# Designing a minibinder for tRNA-guanine(15) transglycosylase

The target is an archaeal tRNA-guanine(15) transglycosylase.

Target sequence: MNNLHRRARIIADFQFGWGTGNILFPDSVVFTLSRTRRISQILDNGERISTLRSSDGLLTLSIEGAKRLHRFIKYPGLRVVMNEESSEFIKKGGTAFCKHVIDADSELRAYDELIVVDEKDRLLATGKAMLSCDEMKLFEHGVAVKVRYGIEE

Starting binder: MTVKEAIKEFKKETKKLAKAFLKKLKKLAKKTGSKAIKKKYKKVKKRYKRMKKRAKKQLKILEESDDLEEVKEILRMMLFLFKRKVAQ

Predicted structure:
Amino acid sequence: MNNLHRRARIIADFQFGWGTGNILFPDSVVFTLSRTRRISQILDNGERISTLRSSDGLLTLSIEGAKRLHRFIKYPGLRVVMNEESSEFIKKGGTAFCKHVIDADSELRAYDELIVVDEKDRLLATGKAMLSCDEMKLFEHGVAVKVRYGIEE
Amino acid sequence: MTVKEAIKEFKKETKKLAKAFLKKLKKLAKKTGSKAIKKKYKKVKKRYKRMKKRAKKQLKILEESDDLEEVKEILRMMLFLFKRKVAQ
């Protein structure tokens, strides 16, 4: 049994939904390990896909990881949808403010890892929710998503 | 501690957390008459059912592992996410 691939896929399936583990982490991925033999970074063809955080055991997404999930997860799953005015700023790694949120996956909670898209479901960024779906759609001010990586960054 | 025992504790803790939070929301909704809190109660209850079903699939896989420390780490992460989704 390939323990590392299976382990990473279990985490992804629980964190992002059933089936995402195989999409993010095909057999071709390789792992870096911490000094305590825990998964650290997950790479495919030299490109970082994801990092496994030691503090909470959750995955963060690179842009390539976000692209894989974007293709697999049906709209509006895992998404925060931003208006056209904010899209150029966000592509370059800018913060996603509540003012510009059009919609979001109803299952999102504060501190969830997610993908940011425009009104036509084009990928803009990966990031961390700072508010729940209901809060980011309700508030006029404040940070909705702390962007991790913009697609044009 | 065994893998089986670790999984049993996870199931017990998630049930306890969900029941406690749902009870708190029900009491608060009754006390205040708030439609918003009543809506949150229904959302959390539905989310608990969904997360429980998702966890069941993962727990079946974990039962077959021979690495107790890895199982415990994954269960800790699962509990953390469970709290975020159904107990906040």

However plausible they look, all structures and binding effects here are computed predictions, not measurements.

## Step 1

Q: The starting binder is our first parent, the design to beat. Its Glu73 forms salt bridges with target Arg7 and Arg38, and its Leu81 rests against target Phe14, Gln15 and Leu58. What happens on changing glutamate 73 to glycine and leucine 81 to methionine?

A: The pair is expected to hurt greatly, so the parent stays. Met81 keeps the same neighbours, while Gly73 has no stable contact. The lost salt bridges and glycine's weak helix formation are likely causes.

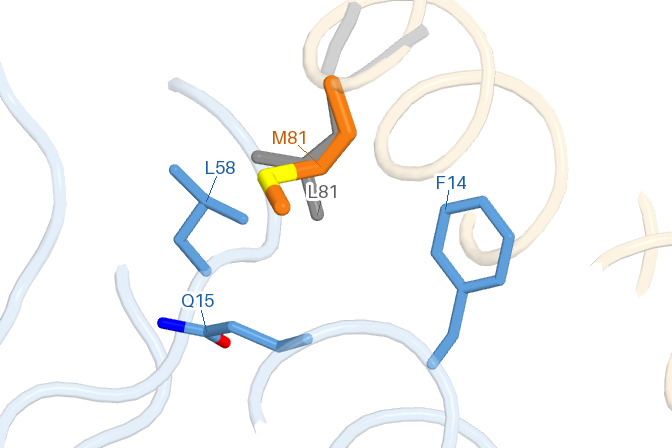
Leucine 81 to methionine beside target Phe14, Gln15 and Leu58, with the old side chain gray, the new one orange and target residues blue. The close-ups each come from a single predicted structure, whose polar contacts are dashed; the description keeps to bonds found in a majority of the models.

## Step 2

Q: What about leucine 81 to glycine with lysine 85 to arginine? Binder Leu81 covers target Phe14 and Leu58, while binder Lys85 pairs with target Asp112 and hydrogen-bonds to the target's Glu107 backbone.

A: This is expected to hurt badly and is dropped. No reliable bound structure emerges. Arginine preserves the charge, so losing leucine's hydrophobic bulk seems the likelier cause.

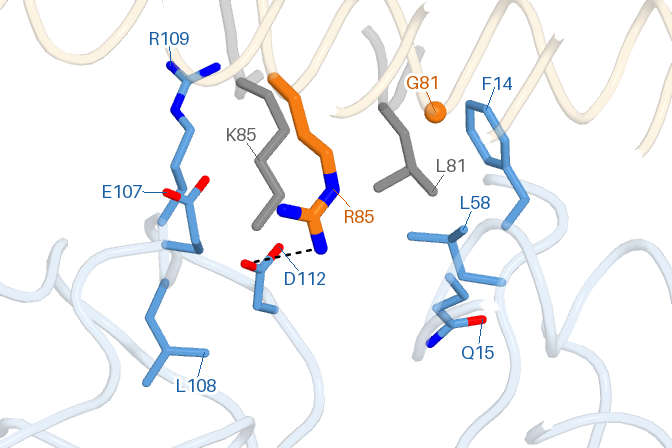
Leucine 81 to glycine and lysine 85 to arginine, near target Phe14, Leu58, Glu107 and Asp112.

## Step 3

Q: Binder Glu70 forms a salt bridge with target Arg7. Binder Arg84 forms one with target Asp112, lies against target Arg109 and Tyr111, and hydrogen-bonds to that tyrosine's backbone. How do glutamate 70 to tyrosine and arginine 84 to histidine fare?

A: They are expected to hurt severely and are discarded. The binder's placement becomes uncertain, perhaps because two well-paired charges give way to largely neutral rings.

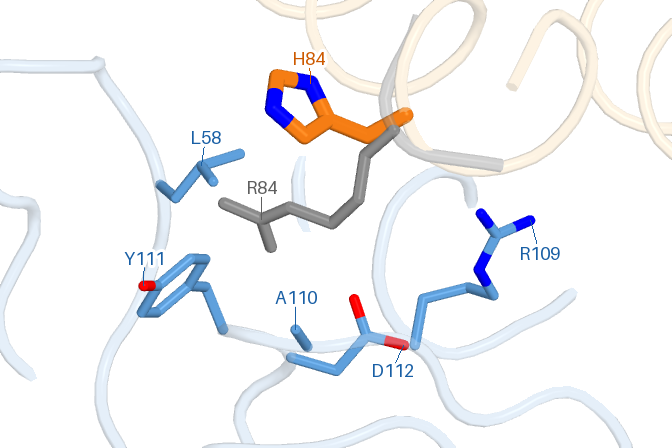
Arginine 84 to histidine, near target Arg109, Tyr111 and Asp112.

## Step 4

Q: Binder Gln58 and Leu81 both touch target Phe14. What follows from glutamine 58 to isoleucine and leucine 81 to arginine?

A: The combination is expected to hurt, and the parent stands. Ile58 touches target Ile10 and Phe14. Arg81 gains bonds to the target's Asp112 and Gln15 backbone but leaves target Leu58. Placing a charge in this hydrophobic patch may cost more than those bonds repay.

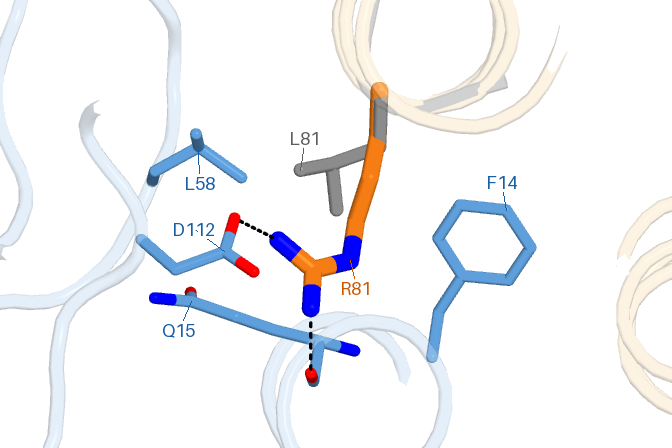
Leucine 81 to arginine, among target Phe14, Gln15, Leu58 and Asp112.

## Step 5

Q: Binder Arg54 leans on target Phe14 and hydrogen-bonds to its backbone. What if arginine 54 to proline accompanies leucine 81 to arginine, replacing two neighbours of that ring?

A: This is expected to hurt a great deal and is set aside, with no dependable complex predicted. Proline probably disrupts the binder's second helix, adding to any cost of Arg81.

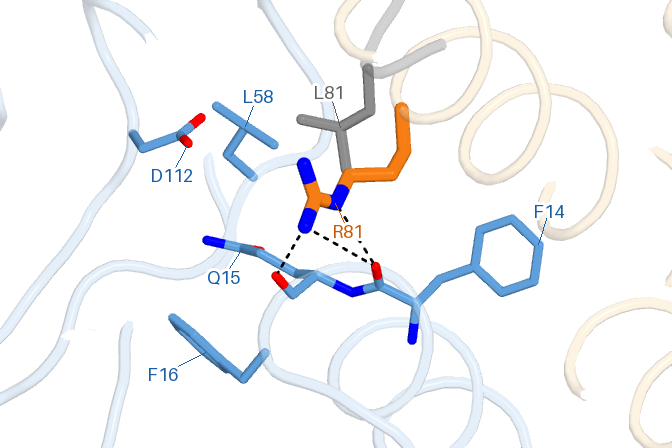
Leucine 81 to arginine, near target Phe14, Gln15, Phe16, Leu58 and Asp112.

## Step 6

Q: Binder Lys57 lies against target Trp18, while binder Ala87, in a loop, has no lasting contact. What do lysine 57 to leucine and alanine 87 to valine do?

A: They are expected to help, and both enter the parent. Leu57 still meets target Trp18, and Val87 remains free. Binder Arg47 trades its salt bridge with target Glu107 for contact with target Arg109. Leucine plausibly suits the aromatic ring better than charged lysine, though neither change is tested alone.

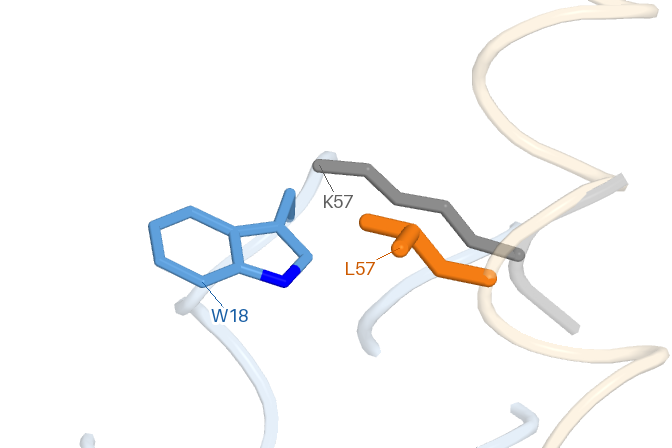
Lysine 57 to leucine, beside target Trp18.

## Step 7

Q: Binder Ile74 touches target Arg7, and binder Arg84 holds target Tyr111 and Asp112. What comes of isoleucine 74 to tyrosine and arginine 84 to tyrosine?

A: The tyrosines are expected to hurt sharply and are not kept. The binder cannot be placed reliably. Losing the charge that pairs with target Asp112 may matter, as may crowding at binder position 74.

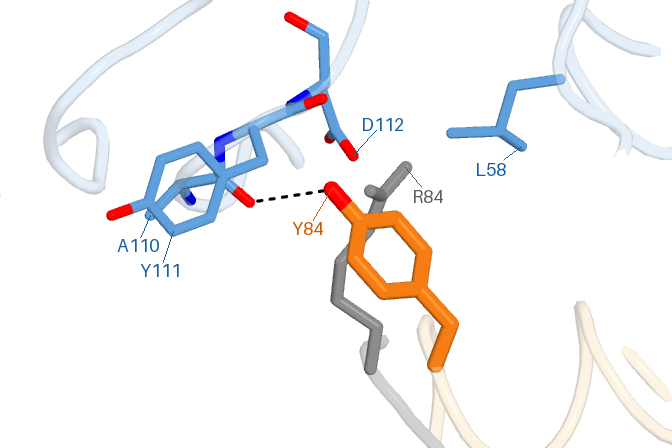
Arginine 84 to tyrosine, near target Leu58, Tyr111 and Asp112.

## Step 8

Q: Binder Arg47 sits against the similarly charged target Arg109, and binder Gln58 now touches target Ile10 and Phe14. How about arginine 47 to histidine with glutamine 58 to lysine?

A: Expected to hurt greatly, this pair is dropped. No trustworthy contacts can be read, but lysine's charge may be unwelcome beside two hydrophobic residues.

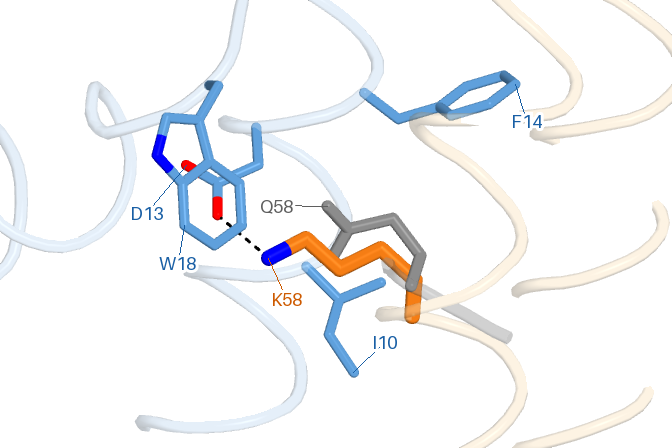
Glutamine 58 to lysine, near target Ile10, Asp13, Phe14 and Trp18.

## Step 9

Q: In the binder's third helix, Ile74 contacts target Arg7, and Arg76 has no regular partner. What is the effect of isoleucine 74 to leucine and arginine 76 to lysine?

A: Together they are expected to help, making a new parent. Leu74 reaches target Ile11 as well as Arg7, while Lys76 stays unengaged. Branching farther from the backbone may let leucine fit better, and it generally favors helices.

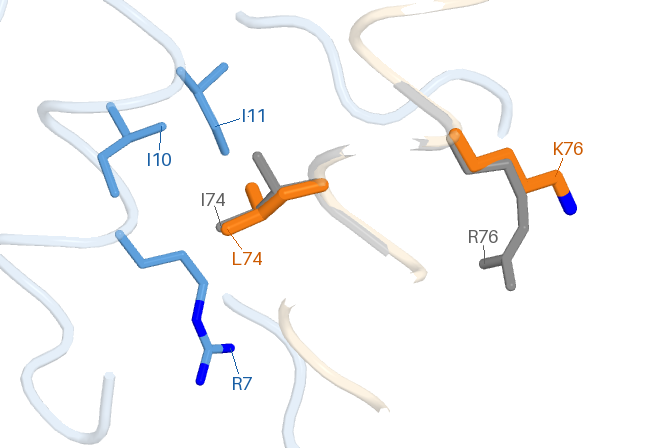
Isoleucine 74 to leucine and arginine 76 to lysine, with target Arg7, Ile10 and Ile11.

## Step 10

Q: Binder Phe80 covers target Asp56 and Leu58. Binder Arg84 still holds target Tyr111 and Asp112, close to the positive target Arg53. What if we change phenylalanine 80 to leucine and arginine 84 to leucine?

A: The parent remains, as this is expected to hurt badly. The bound arrangement is unclear. Leucine probably replaces neither the ring's broad surface nor arginine's salt bridge.

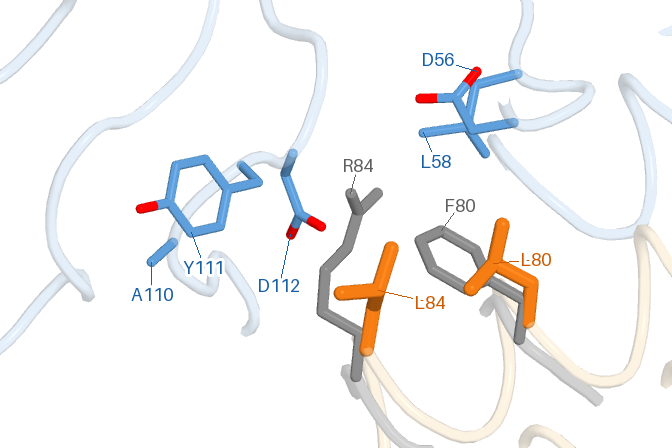
Phenylalanine 80 to leucine and arginine 84 to leucine, near target Asp56, Leu58, Tyr111 and Asp112.

## Step 11

Q: Binder Ala55 only grazes target Phe14, whereas binder Arg84 pairs with target Asp112. Where do alanine 55 to threonine and arginine 84 to asparagine lead?

A: They are expected to hurt severely and are left behind. No convincing complex forms in the prediction. Asparagine is polar but likely lacks the reach and charge this site favors.

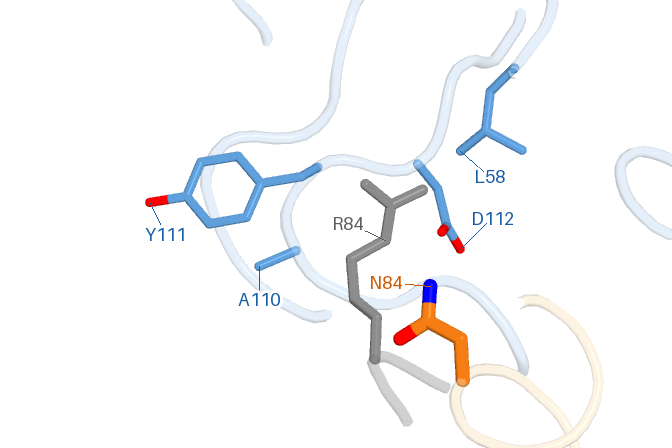
Arginine 84 to asparagine, near target Ala110, Tyr111 and Asp112.

## Step 12

Q: Binder Glu70 touches target Met1 and pairs with target Arg7, as binder Arg84 does with target Asp112. What about glutamate 70 to lysine with arginine 84 to histidine?

A: This is expected to hurt greatly and is discarded. The binder's position is unresolved. Both salt bridges are presumably lost, and Lys70 may repel target Arg7.

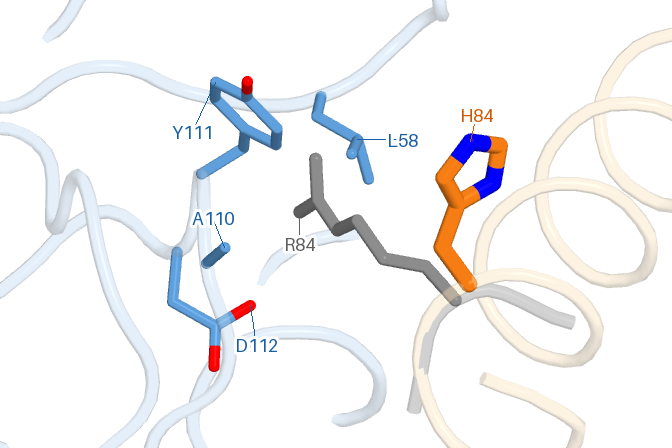
Arginine 84 to histidine, overlaid on the parent's pose near target Tyr111 and Asp112.

## Step 13

Q: Binder Asp66, in a loop, brushes target Asn2, and binder Glu73 pairs with target Arg38. How do aspartate 66 to asparagine and glutamate 73 to tryptophan fare?

A: They are expected to hurt a great deal, so neither stays. Asn66 has no stable contact. Trp73 meets target Ile11, Arg38 and Leu52, but the salt bridge goes, and binder Met77 loses target Ile11 and Leu58. The bulky ring may displace useful packing.

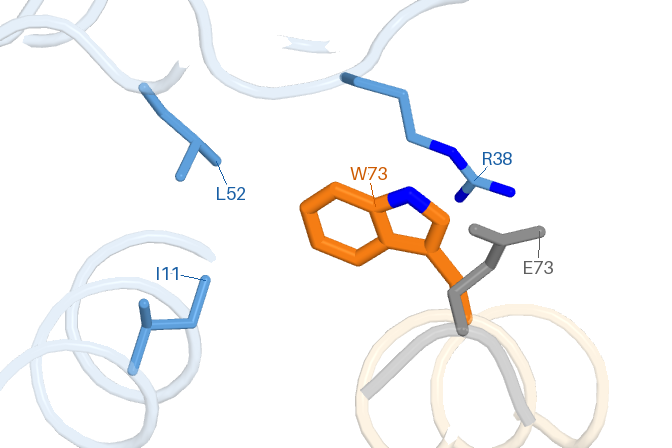
Glutamate 73 to tryptophan, among target Ile11, Arg38 and Leu52.

## Step 14

Q: Binder Gln58 lies on target Ile10 and Phe14, while binder Leu59 has no persistent contact. What follows from glutamine 58 to isoleucine and leucine 59 to phenylalanine?

A: The pair is expected to help and joins the parent. Ile58 touches target Ile10, Asp13 and Phe14, while Phe59 stays off the interface. Binder Ile61, Glu70 and Leu74 gain target Trp18, Arg6 and Ile10 respectively, though binder Arg54 loses a hydrogen bond to the target's Gln15 backbone. Isoleucine likely suits this nonpolar surface, which points to Arg81 as the trouble in step 4, although Phe59 may contribute here.

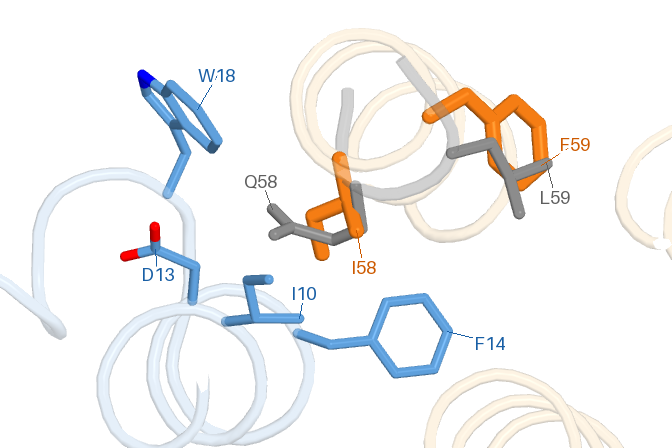
Glutamine 58 to isoleucine and leucine 59 to phenylalanine, with target Ile10, Asp13, Phe14 and Trp18.

## Step 15

Q: Salt bridges link binder Lys43 to target Asp134, and binder Glu70 to target Arg6 and Arg7. What do lysine 43 to glycine and glutamate 70 to aspartate do?

A: They are expected to make little difference, and the parent is retained. Gly43 loses its partner, and binder Arg47 loses a salt bridge it had regained with target Glu107. However, Asp70 still pairs with target Arg7, now joined by binder Glu73, and binder Lys39 takes over target Asp134. These shifts may roughly cancel.

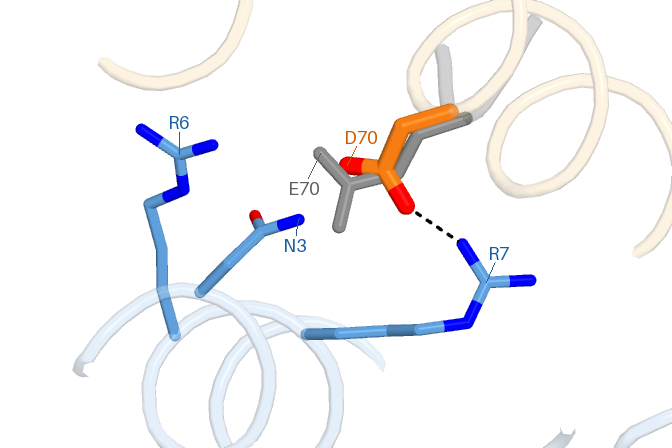
Glutamate 70 to aspartate, near target Asn3, Arg6 and Arg7.

## Step 16

Q: Binder Glu73 pairs with target Arg38, and binder Leu74 nestles among target Arg7, Ile10 and Ile11. What happens with glutamate 73 to aspartate and leucine 74 to glycine?

A: These changes are expected to hurt badly and are dropped. Asp73 switches to target Arg7, which loses its salt bridge with binder Glu70. Gly74 holds nothing, and binder Ile61 and Met77 lose target Ile10 and Leu58 respectively. Removing leucine probably leaves a gap, and aspartate may be too short for target Arg38.

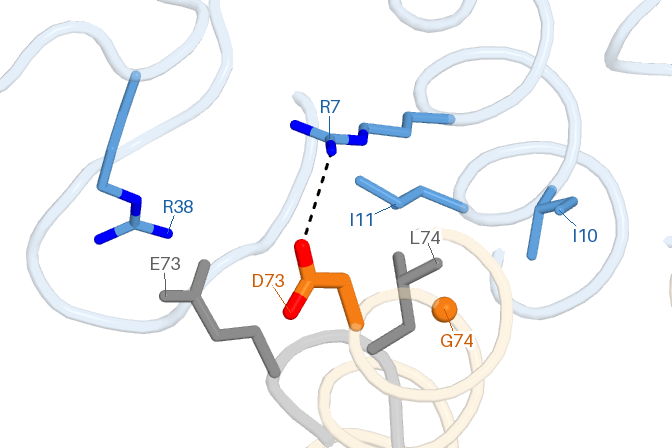
Glutamate 73 to aspartate and leucine 74 to glycine, near target Arg7, Ile10, Ile11 and Arg38.

## Step 17

Q: Binder Leu74 meets target Arg7, Ile10 and Ile11, while binder Met78 touches target Phe14. How about leucine 74 to arginine with methionine 78 to isoleucine?

A: The pair is expected to hurt severely, leaving the parent in place. No reliable arrangement is found. Arg74 would plausibly bury a positive charge beside target Arg7, and Ile78 may also fit poorly.

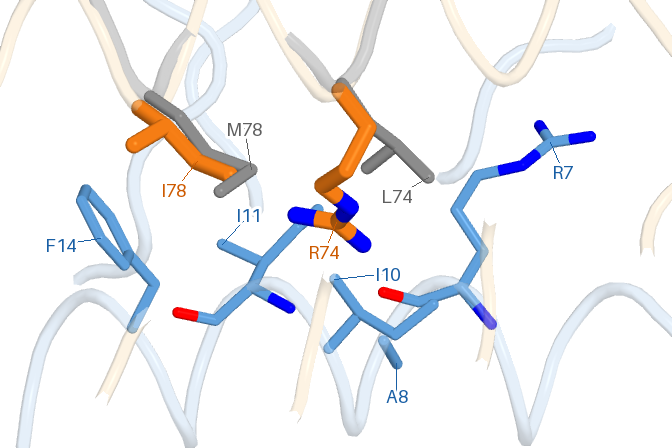
Leucine 74 to arginine and methionine 78 to isoleucine, overlaid on the parent's pose near target Arg7, Ile10, Ile11 and Phe14.

## What this target wants

The best design is the parent from step 14, carrying the changes of steps 6, 9 and 14. It is predicted to bind far better than the start, with a confidently modelled interface.

Final binder: MTVKEAIKEFKKETKKLAKAFLKKLKKLAKKTGSKAIKKKYKKVKKRYKRMKKRAKLIFKILEESDDLEEVKELLKMMLFLFKRKVVQ

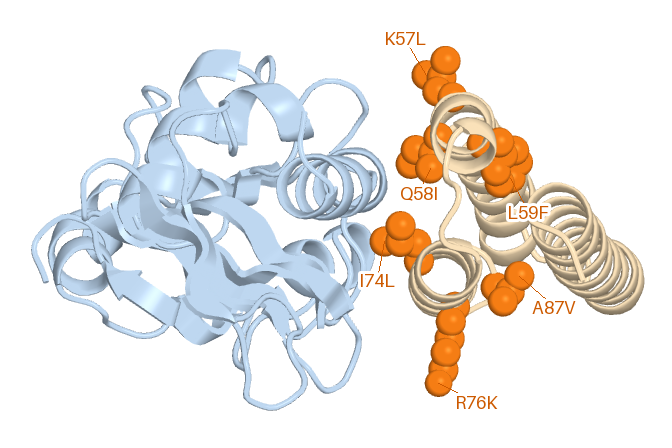
The final complex, with the target pale blue, the binder pale orange and side chains that differ from the start as orange spheres.

The predictions favor a hydrophobic face, spanning the binder's second and third helices, against target Ile10, Ile11, Phe14, Trp18 and Leu58. Binder Leu57, Ile58 and Leu74 each arrive in a pair expected to help, so their individual credit is inferred. Binder Met51, Ile61, Met77, Met78, Phe80 and Leu81 complete that face, and Arg54 bonds to the target's Phe14 backbone.

Around it, the predictions favor complementary charges: binder Glu70 and Glu73 facing target Arg6, Arg7 and Arg38, and binder Arg84 and Lys85 facing target Asp112. Every pair that replaces Glu73, Leu81 or Arg84 is expected to hurt, whereas binder position 70 appears to accept a shorter acid and Lys43 seems dispensable. The favored designs keep those three residues and avoid charges at binder positions 58, 74 and 81, bulky rings at 73 and 74, and glycine or proline in the middle of the interface.